# Reading a greasy, glycine-lined patch: a nanobody against a DUF35 domain

What does this site ask of a binder? It offers strands and loops with oily side chains, glycines that present almost no side chain, a proline, and a few polar or charged groups close by. A binder must cover the oily parts without stranding its own polar groups, and still satisfy the polar neighbours.

What are the two partners? The target is a DUF35 domain-containing protein from Actinomycetes, and the binder is a nanobody. Both are numbered sequentially along the chains shown, not by an antibody scheme.

Target: MQFRVDTDGMTFIVGGIRGVMDFETKVQVLDKSSGVPLFDVDVMAVLTGERPEQLTVRVVGQPSGIEIGTRVRFRDLSARTWEMGDRHGVSFKASRVEPWTAGRSSGDGKAA

Starting binder: EVQLVESGGGLVQAGGSLRLSCVASGINFNLLFMAWYRQPPGNERDWVATIIVDILDYADSVKGRFTVSRDNAKNTLYLQMNSLEPEDTATYYCWDYLKKIWGQGTLVTVSS

This is the structural model for those sequences.
């Protein structure tokens, strides 16, 4: 099941950035529709007074203007639940990651 | 290999103070994404405090009494614990979010 993520009140801090590599061929994985390389962005998701959580968000294209420690926002952040046998989890994706700028964050990235 | 070693634990009377240290050793270490956790006897590990870049946050039970800090020149994370209560009795651990490693722990016992 896929759903949009409301990010209001959340702070995302980059902990790592890496290209997505095919496990067997070791070739970087491309987004099927655009042909652009995929990247995984590790972030700490922080809500005041709560234990921070580590998330990995898959994005399309090389992120720019961000490094470890940069506060960021995601455009079109969505989550998908998955199950594989007795394992389950949540995967995250976004169309873009960018440095957070002063102003209000929005839930699905329709406003800056 | 990177290691975290806590120290400064011991026996203290209620109302007292202790300062815990977590010394990081290893190549290319930084303390940007660190936390303190504690494990009371017979219980699960609980979040205490987080320092993520310049964001400091605390569990409600320790807010106002505990202060987390770092000294990058000494590769050391600190937890200053004031106004200690018997409920603070636990083994205290430091956690590195980026490297996903725990220290060995230091025992704090608060007597009434």
């Amino acid at each position: 099941m896929q759903f949009r993520v409301d990010t209001d009140g959340m702070t995302f801090i980059v902990g790592g950035i890496r290209g997505v590599m095919d496990f067997e061929t070791k070739v970087q994985v491309l987004d099927k529709s655009s042909g652009v390389p995929l990247f995984d962005v590790d972030v700490m998701a922080v809500l005041t007074g709560e234990r921070p959580e580590q998330l990995t968000v898959r994005v399309v294209g090389q992120p720019s203007g961000i490094e470890i420690g940069t506060r960021v926002r995601f455009r079109d952040l969505s989550a998908r639940t998955w199950e594989m046998g007795d394992r389950h989890g949540v995967s995250f994706k976004a169309s873009r990651v960018e440095p957070w700028t002063a102003g209000r964050s929005s839930g699905d990235g329709k406003a800056a | 290999e990177v290691q975290l070693v806590e120290s400064g634990g011991g026996l203290v009377q209620a109302g007292g103070s202790l300062r815990l240290s977590c010394v990081a050793s290893g190549i290319n270490f930084n303390l940007l994404f660190m936390a303190w956790y504690r494990q009371p006897p017979g219980n699960e590990r609980d979040w205490v405090a987080t320092i993520i870049v310049d964001i400091l946050d605390y569990a409600d039970s320790v807010k106002g009494r505990f202060t987390v800090s770092r000294d990058n020149a000494k590769n050391t994370l600190y937890l200053q614990m004031n106004s200690l209560e018997p409920e603070d009795t636990a083994t205290y651990y430091c956690w590195d979010y980026l490297k996903k490693i725990w220290g060995q722990g230091t025992l704090v016992t608060v007597s009434s």

How firm is the evidence? Every structure and every outcome here is computed; nothing was measured.

Where does the starting binder sit? In the model, its F33 (CDR1) covers the target's I13, V14, G15, M44 and I68. Its I52 (CDR2) meets the target's I13, M44 and P52, and its framework W47 lies along the target's G49 to P52. This design is the first incumbent, the running best against which each trial is compared.

## CDR3 and CDR2 over M44 and P52

Trial 1 makes the replacement Y97V. The binder's Y97, in CDR3, touches the target's M44 and Q54, and its backbone hydrogen-bonds to Q54. Up, down, or flat: how is binding predicted to respond?

Result: Down, by a plain margin in the prediction, so the starting design stays the incumbent. The model finds no placement for V97 that it can trust. Valine is smaller and lacks the aromatic ring, which may leave M44 and Q54 less well covered.

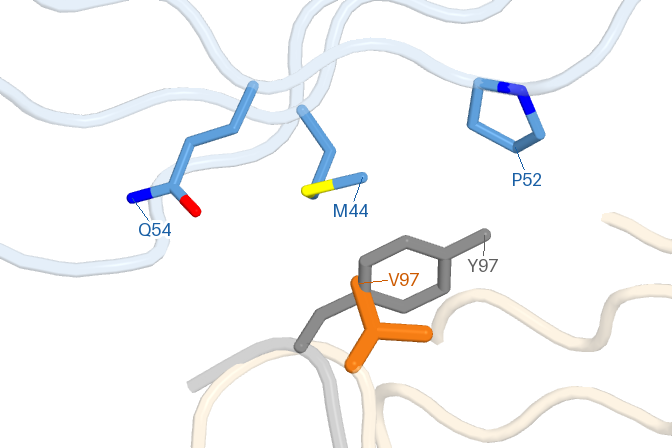
Close-up of Y97V, with the old side chain gray, the new one orange and the target's M44, P52 and Q54 blue. Only one of the repeated predictions is pictured each time, with dashes for its possible hydrogen bonds; some don't hold up in repeat predictions, and the text doesn't count them.

Trial 2 makes the replacement T50L. The binder's T50, in CDR2, touches the target's P52. What is this expected to do to the strength of the complex?

Result: Nothing notable is predicted, and the incumbent stays. L50 keeps P52 and adds the target's V46. The larger oily side chain suits both neighbours, yet the extra contact brings no computed gain.

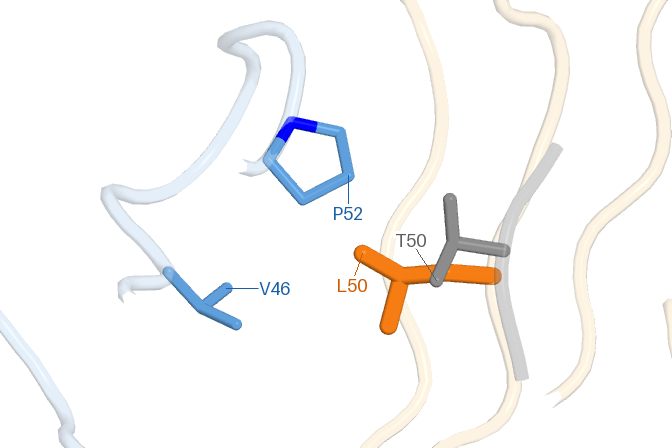
Close-up of T50L with the target's V46 and P52.

## Position 57 and the contacts to Q54

Trial 3 makes two replacements, F29A and D57Y. The binder's F29 (CDR1) has no steady contact with the target. Its D57 (CDR2) touches the target's T48, and its side chain hydrogen-bonds to the backbone of G49. Is the pair predicted to undermine what the incumbent already does well?

Result: No, it builds on it; the pair is predicted to bind better and becomes the incumbent. The binder shifts in its pose. Y57 now meets the target's V46 and P52, and the binder's K100 gains a hydrogen bond to Q54, while Y97 loses its backbone bond there. W47 lets go of E50, and I55 of I13. An aromatic ring plausibly suits V46 and P52 better than a charged side chain, but the two replacements came together and the credit cannot be divided.

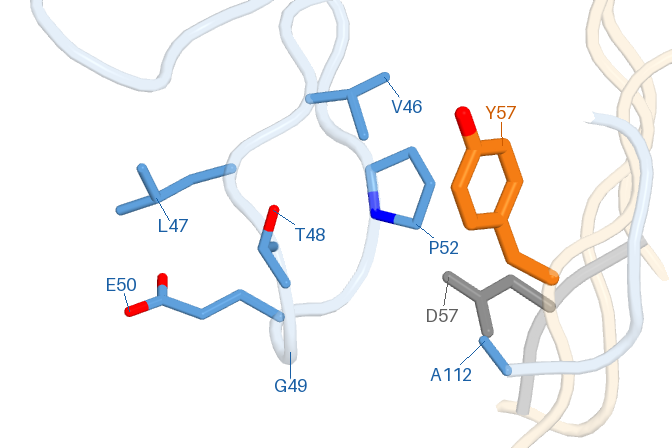
Close-up of D57Y with the target's V46, L47, T48, G49, E50, P52 and A112.

Trial 4 makes two replacements in CDR3, Y97M and K100Q. In the incumbent, the binder's Y97 touches the target's M44 and Q54, and its K100 hydrogen-bonds to Q54. If this variant were made, would it be expected to lose its grip?

Result: Yes, its grip is predicted to loosen by a large margin, and the incumbent stays. Neither new side chain has a trustworthy placement. Both replacements alter residues that meet Q54, and the pair alone does not show which one matters more.

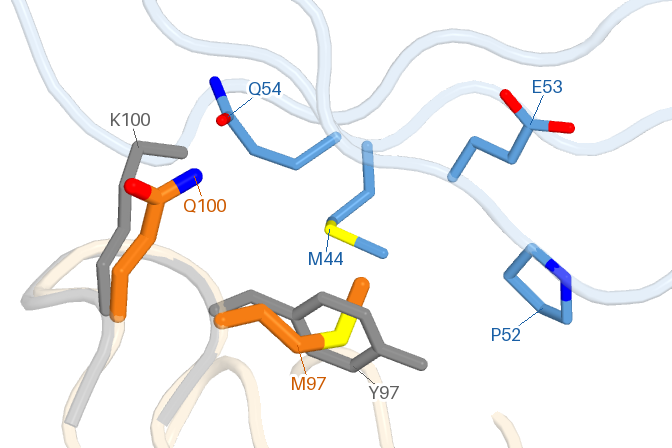
Close-up of Y97M and K100Q, laid onto the earlier design's pose, with the target's M44, P52, E53 and Q54.

Trial 5 makes the replacement Y97V again, now in the newer incumbent, where Y97 touches the target's M44 and Q54 but has no backbone hydrogen bond. Can it be regarded as beneficial for predicted engagement of the target?

Result: No, it is inconsequential in the prediction, and the incumbent stays. V97 keeps M44 and gives up Q54, while the binder's L98 picks Q54 up. F33 trades the target's V14 for I68. That neighbouring contact may make up for the smaller side chain, which would help explain why the same replacement costs less here than in the starting design.

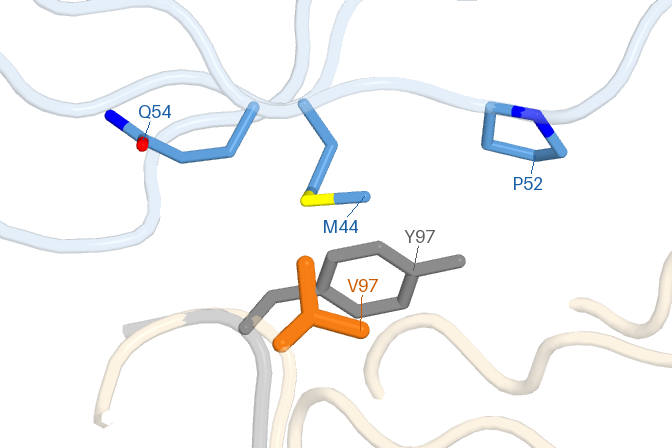
Close-up of Y97V in the newer incumbent, with the target's M44, P52 and Q54.

## The CDR2 strip and F33 of CDR1

Trial 6 makes two replacements in CDR2, T50D and I52Y. The binder's T50 touches the target's P52, and its I52 touches I13, M44 and P52. Up, down, or flat: where does predicted binding go?

Result: Down, and far down; the incumbent stays. The model offers no reliable placement for either residue. A negative charge beside proline and a bulkier ring among oily neighbours are both plausible problems, but the pair cannot tell them apart.

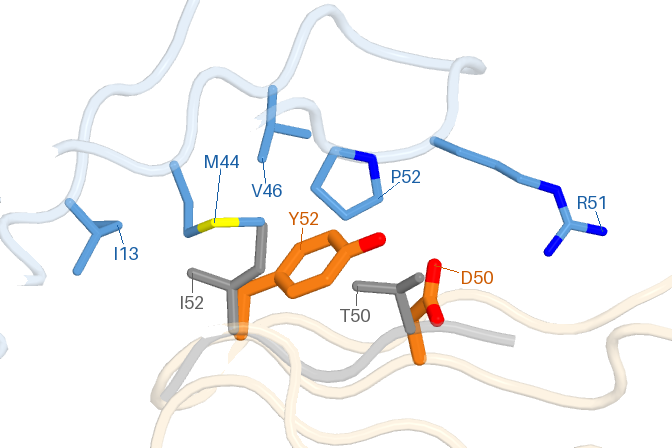
Close-up of T50D and I52Y with the target's I13, M44, V46, R51 and P52.

Trial 7 makes the replacement Y57T. The binder's Y57 touches the target's V46 and P52. What does this do to the modelled strength of the complex?

Result: Nothing notable in the prediction, and the incumbent stays. T57 only grazes V46, E50 and P52. Elsewhere, the binder's F33 gains the target's G69, and I55 gains T11 and I13. Those new contacts may offset the loss of the larger ring.

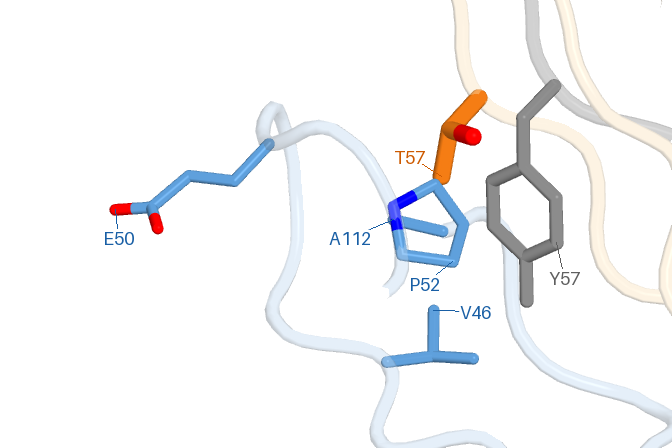
Close-up of Y57T with the target's V46, E50, P52 and A112.

Trial 8 makes the replacement F33T. The binder's F33, in CDR1, touches the target's V14, G15 and M44. Is this expected to undermine what the incumbent does well?

Result: Yes, it is predicted to undermine it severely, and the incumbent stays. T33 has no dependable placement. Threonine is small and partly polar, so it probably cannot cover this oily surface as phenylalanine does.

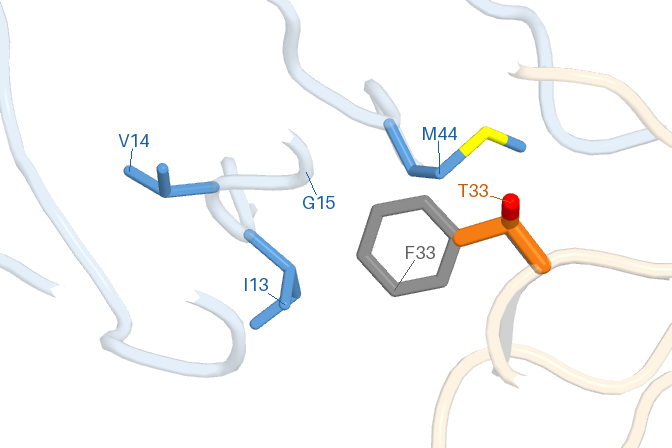
Close-up of F33T, laid onto the earlier design's pose, with the target's I13, V14, G15 and M44.

Trial 9 makes the replacement L56Y. The binder's L56, in CDR2, makes no steady contact with the target. Would the variant be expected to lose its grip?

Result: No, its grip is predicted to tighten, and L56Y joins the incumbent. Y56 makes no steady contact either. The one listed change is at the binder's V53, which gains the target's G69. The contacts do not really explain the gain.

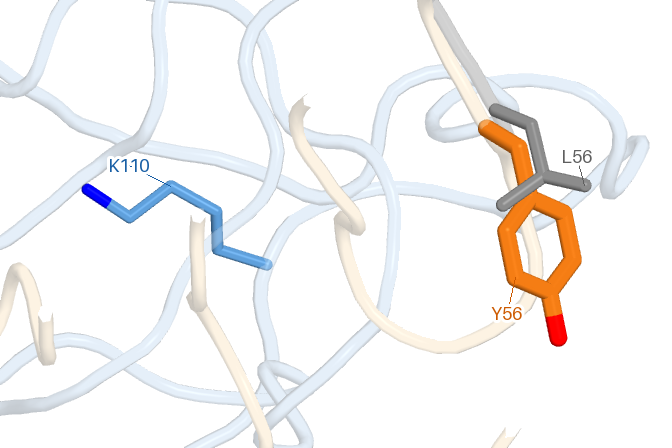
Close-up of L56Y with the target's K110.

## The loops around G15 and P52

Trial 10 makes two replacements, L32R in CDR1 and T50V in CDR2. The binder's L32 touches the target's G15, and its T50 touches P52. Can the pair be regarded as beneficial for predicted engagement?

Result: No, it is detrimental by a large predicted margin, and the incumbent stays. R32 hydrogen-bonds to the backbone of the target's I68, and V50 keeps P52, but V53 loses G69. A new hydrogen bond evidently does not rescue the pair. Putting a charge in place of an oily side chain may hurt, though T50V was not tested apart from it.

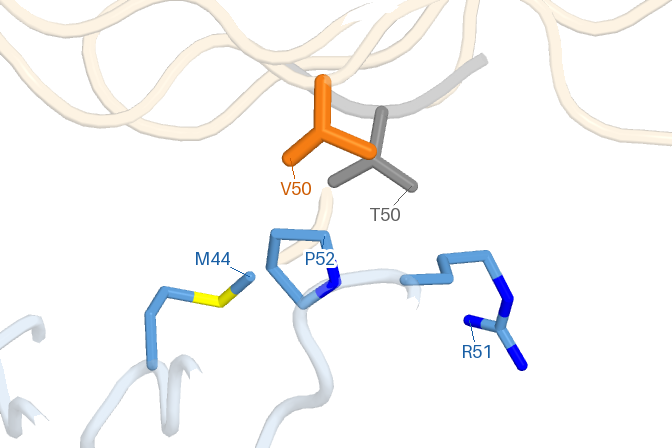
Close-up of T50V with the target's M44, R51 and P52.

Trial 11 makes the replacement Y57R. The binder's Y57 touches the target's V46 and P52. Up, down, or flat: what is predicted for binding?

Result: Down, plainly, and the incumbent stays. R57 still touches V46 and P52, and the binder's I55 gains I13, so lost contact is not the explanation. A positive charge probably sits less comfortably than tyrosine against these two nonpolar residues.

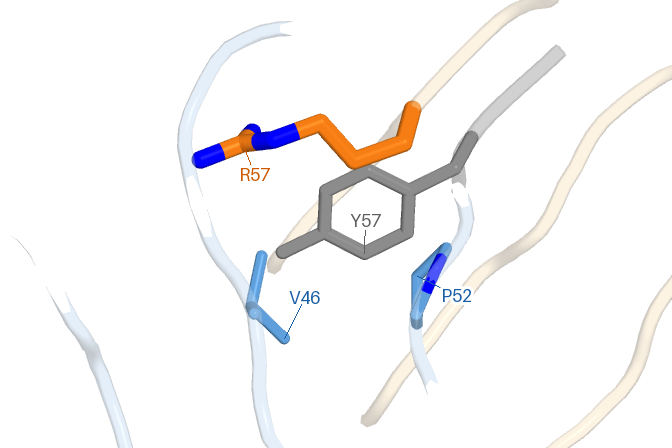
Close-up of Y57R with the target's V46 and P52.

Trial 12 makes the replacement L98S. The binder's L98, in CDR3, touches the target's G15 and D42. What is this expected to do to the strength of the complex?

Result: It weakens it greatly in the prediction, and the incumbent stays. S98 only brushes Q54. The binder's F33 swaps V14 for I68, V53 loses G69, and Y97 regains a backbone hydrogen bond to Q54. Serine is probably too small and polar to replace leucine's oily cover.

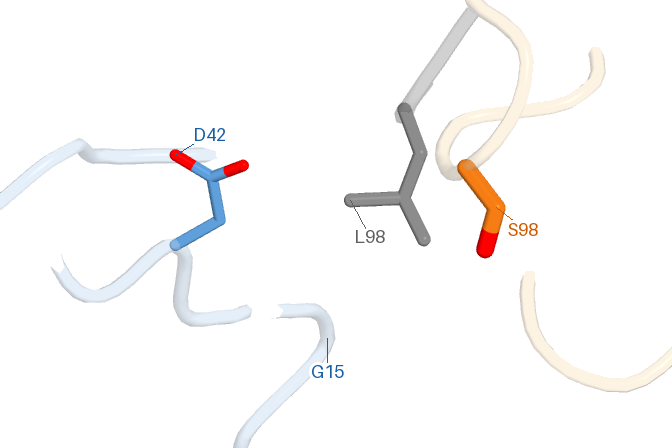
Close-up of L98S with the target's G15 and D42.

Trial 13 makes the replacement T50F. The binder's T50 touches the target's P52. Does the model expect it to undermine the incumbent?

Result: Yes, it undermines it badly by prediction, and the incumbent stays. F50 has no placement the model trusts. The ring is much larger than threonine and may simply be too big for this spot.

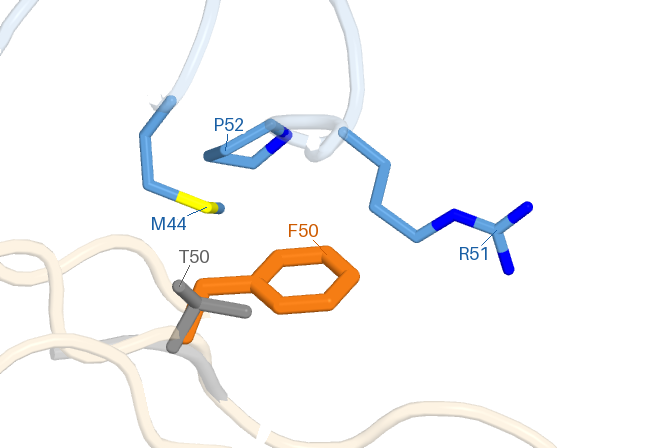
Close-up of T50F, laid onto the earlier design's pose, with the target's M44, R51 and P52.

## M44 and P52 under the three CDRs

Trial 14 makes the replacement L98M. The binder's L98 touches the target's G15 and D42. Would this variant be expected to lose its grip?

Result: No, its grip is predicted to tighten, and L98M joins the incumbent. M98 keeps G15, leaves D42, and adds M44 and Q54. F33 gains I68 while losing I13 and V14. Methionine's longer, flexible, oily side chain likely helps it reach more of the target.

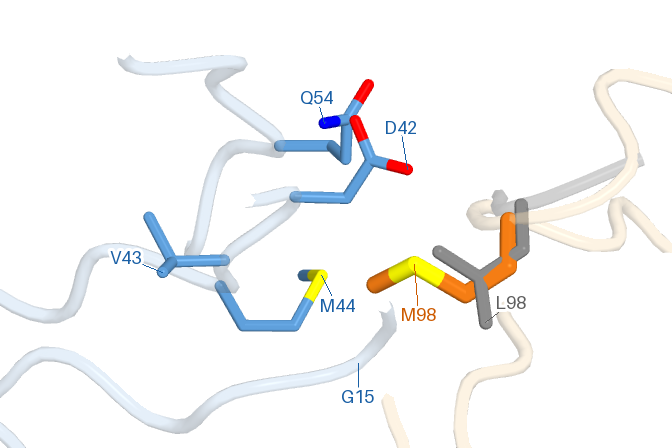
Close-up of L98M with the target's G15, D42, V43, M44 and Q54.

Trial 15 makes the replacement T50N. The binder's T50 touches the target's P52. Can it be regarded as beneficial for predicted engagement?

Result: No, it is detrimental by a large predicted margin, and the incumbent stays. N50 still touches P52, but the binder's V53 loses G69 and Y97 loses Q54. Asparagine's more polar side chain may fit poorly beside proline.

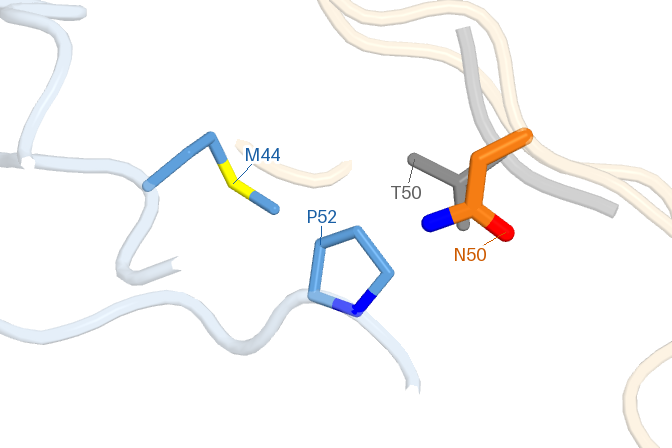
Close-up of T50N with the target's M44 and P52.

Trial 16 makes the replacement F33L. The binder's F33 touches the target's G15, M44 and I68. Up, down, or flat: how is binding predicted to change?

Result: Down, by a large margin, and the incumbent stays. L33 keeps only M44. The binder's V53 loses G69, and M98 loses G15 and M44. Leucine is oily but smaller and has no ring, so it probably covers less of the patch.

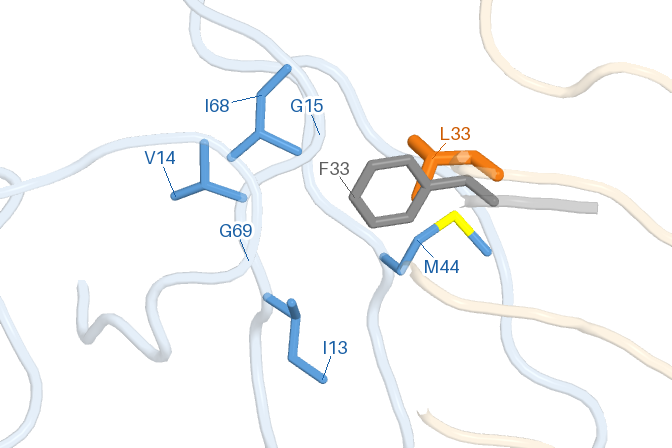
Close-up of F33L with the target's I13, V14, G15, M44, I68 and G69.

Which design stands at the end? The overall best carries F29A, D57Y, L56Y and L98M, and is predicted to bind far better than the starting design.

Final binder: EVQLVESGGGLVQAGGSLRLSCVASGINANLLFMAWYRQPPGNERDWVATIIVDIYYYADSVKGRFTVSRDNAKNTLYLQMNSLEPEDTATYYCWDYMKKIWGQGTLVTVSS

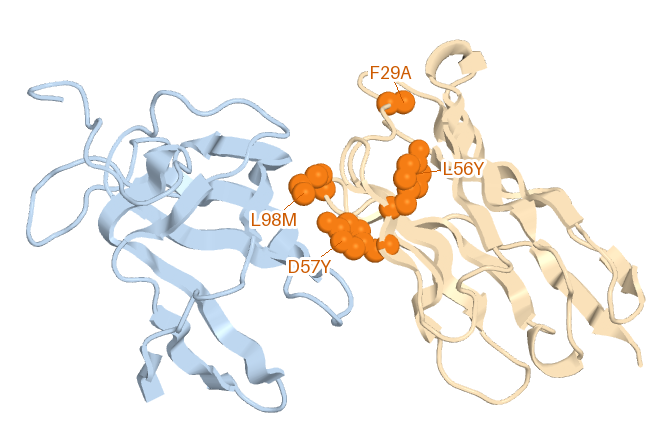
The whole final complex, target pale blue and binder pale orange, with the side chains that differ from the start as orange spheres.

## What this target wants from a binder

Which positions carry the interface? The predictions lean most clearly on F33, which covers the target's G15, M44 and I68. They favor keeping phenylalanine: both threonine and leucine cost a great deal.

What suits position 98? A long, oily side chain. Methionine is favored over leucine, and serine is strongly disfavored.

What about position 50, beside P52? Threonine is the safest choice. Asparagine and phenylalanine each fail alone, while leucine was neutral in the starting design. Aspartate and valine appeared only in failing pairs, so their own effects remain open.

What suits position 57, near V46 and P52? Tyrosine or threonine, with arginine best avoided. Tyrosine arrived together with F29A, so its own share of that gain is unknown.

And the contacts to Q54? Y97 is worth keeping, though valine's cost depends on the surrounding design. Changing Y97 and K100 together is disfavored, with the blame unassigned.

Does every gain need a contact? No: L56Y is favored without a steady one. Conversely, R57 and N50 keep their contacts and still fare worse, so touching the target is not enough; the side chain's size and polarity must suit its neighbours as well.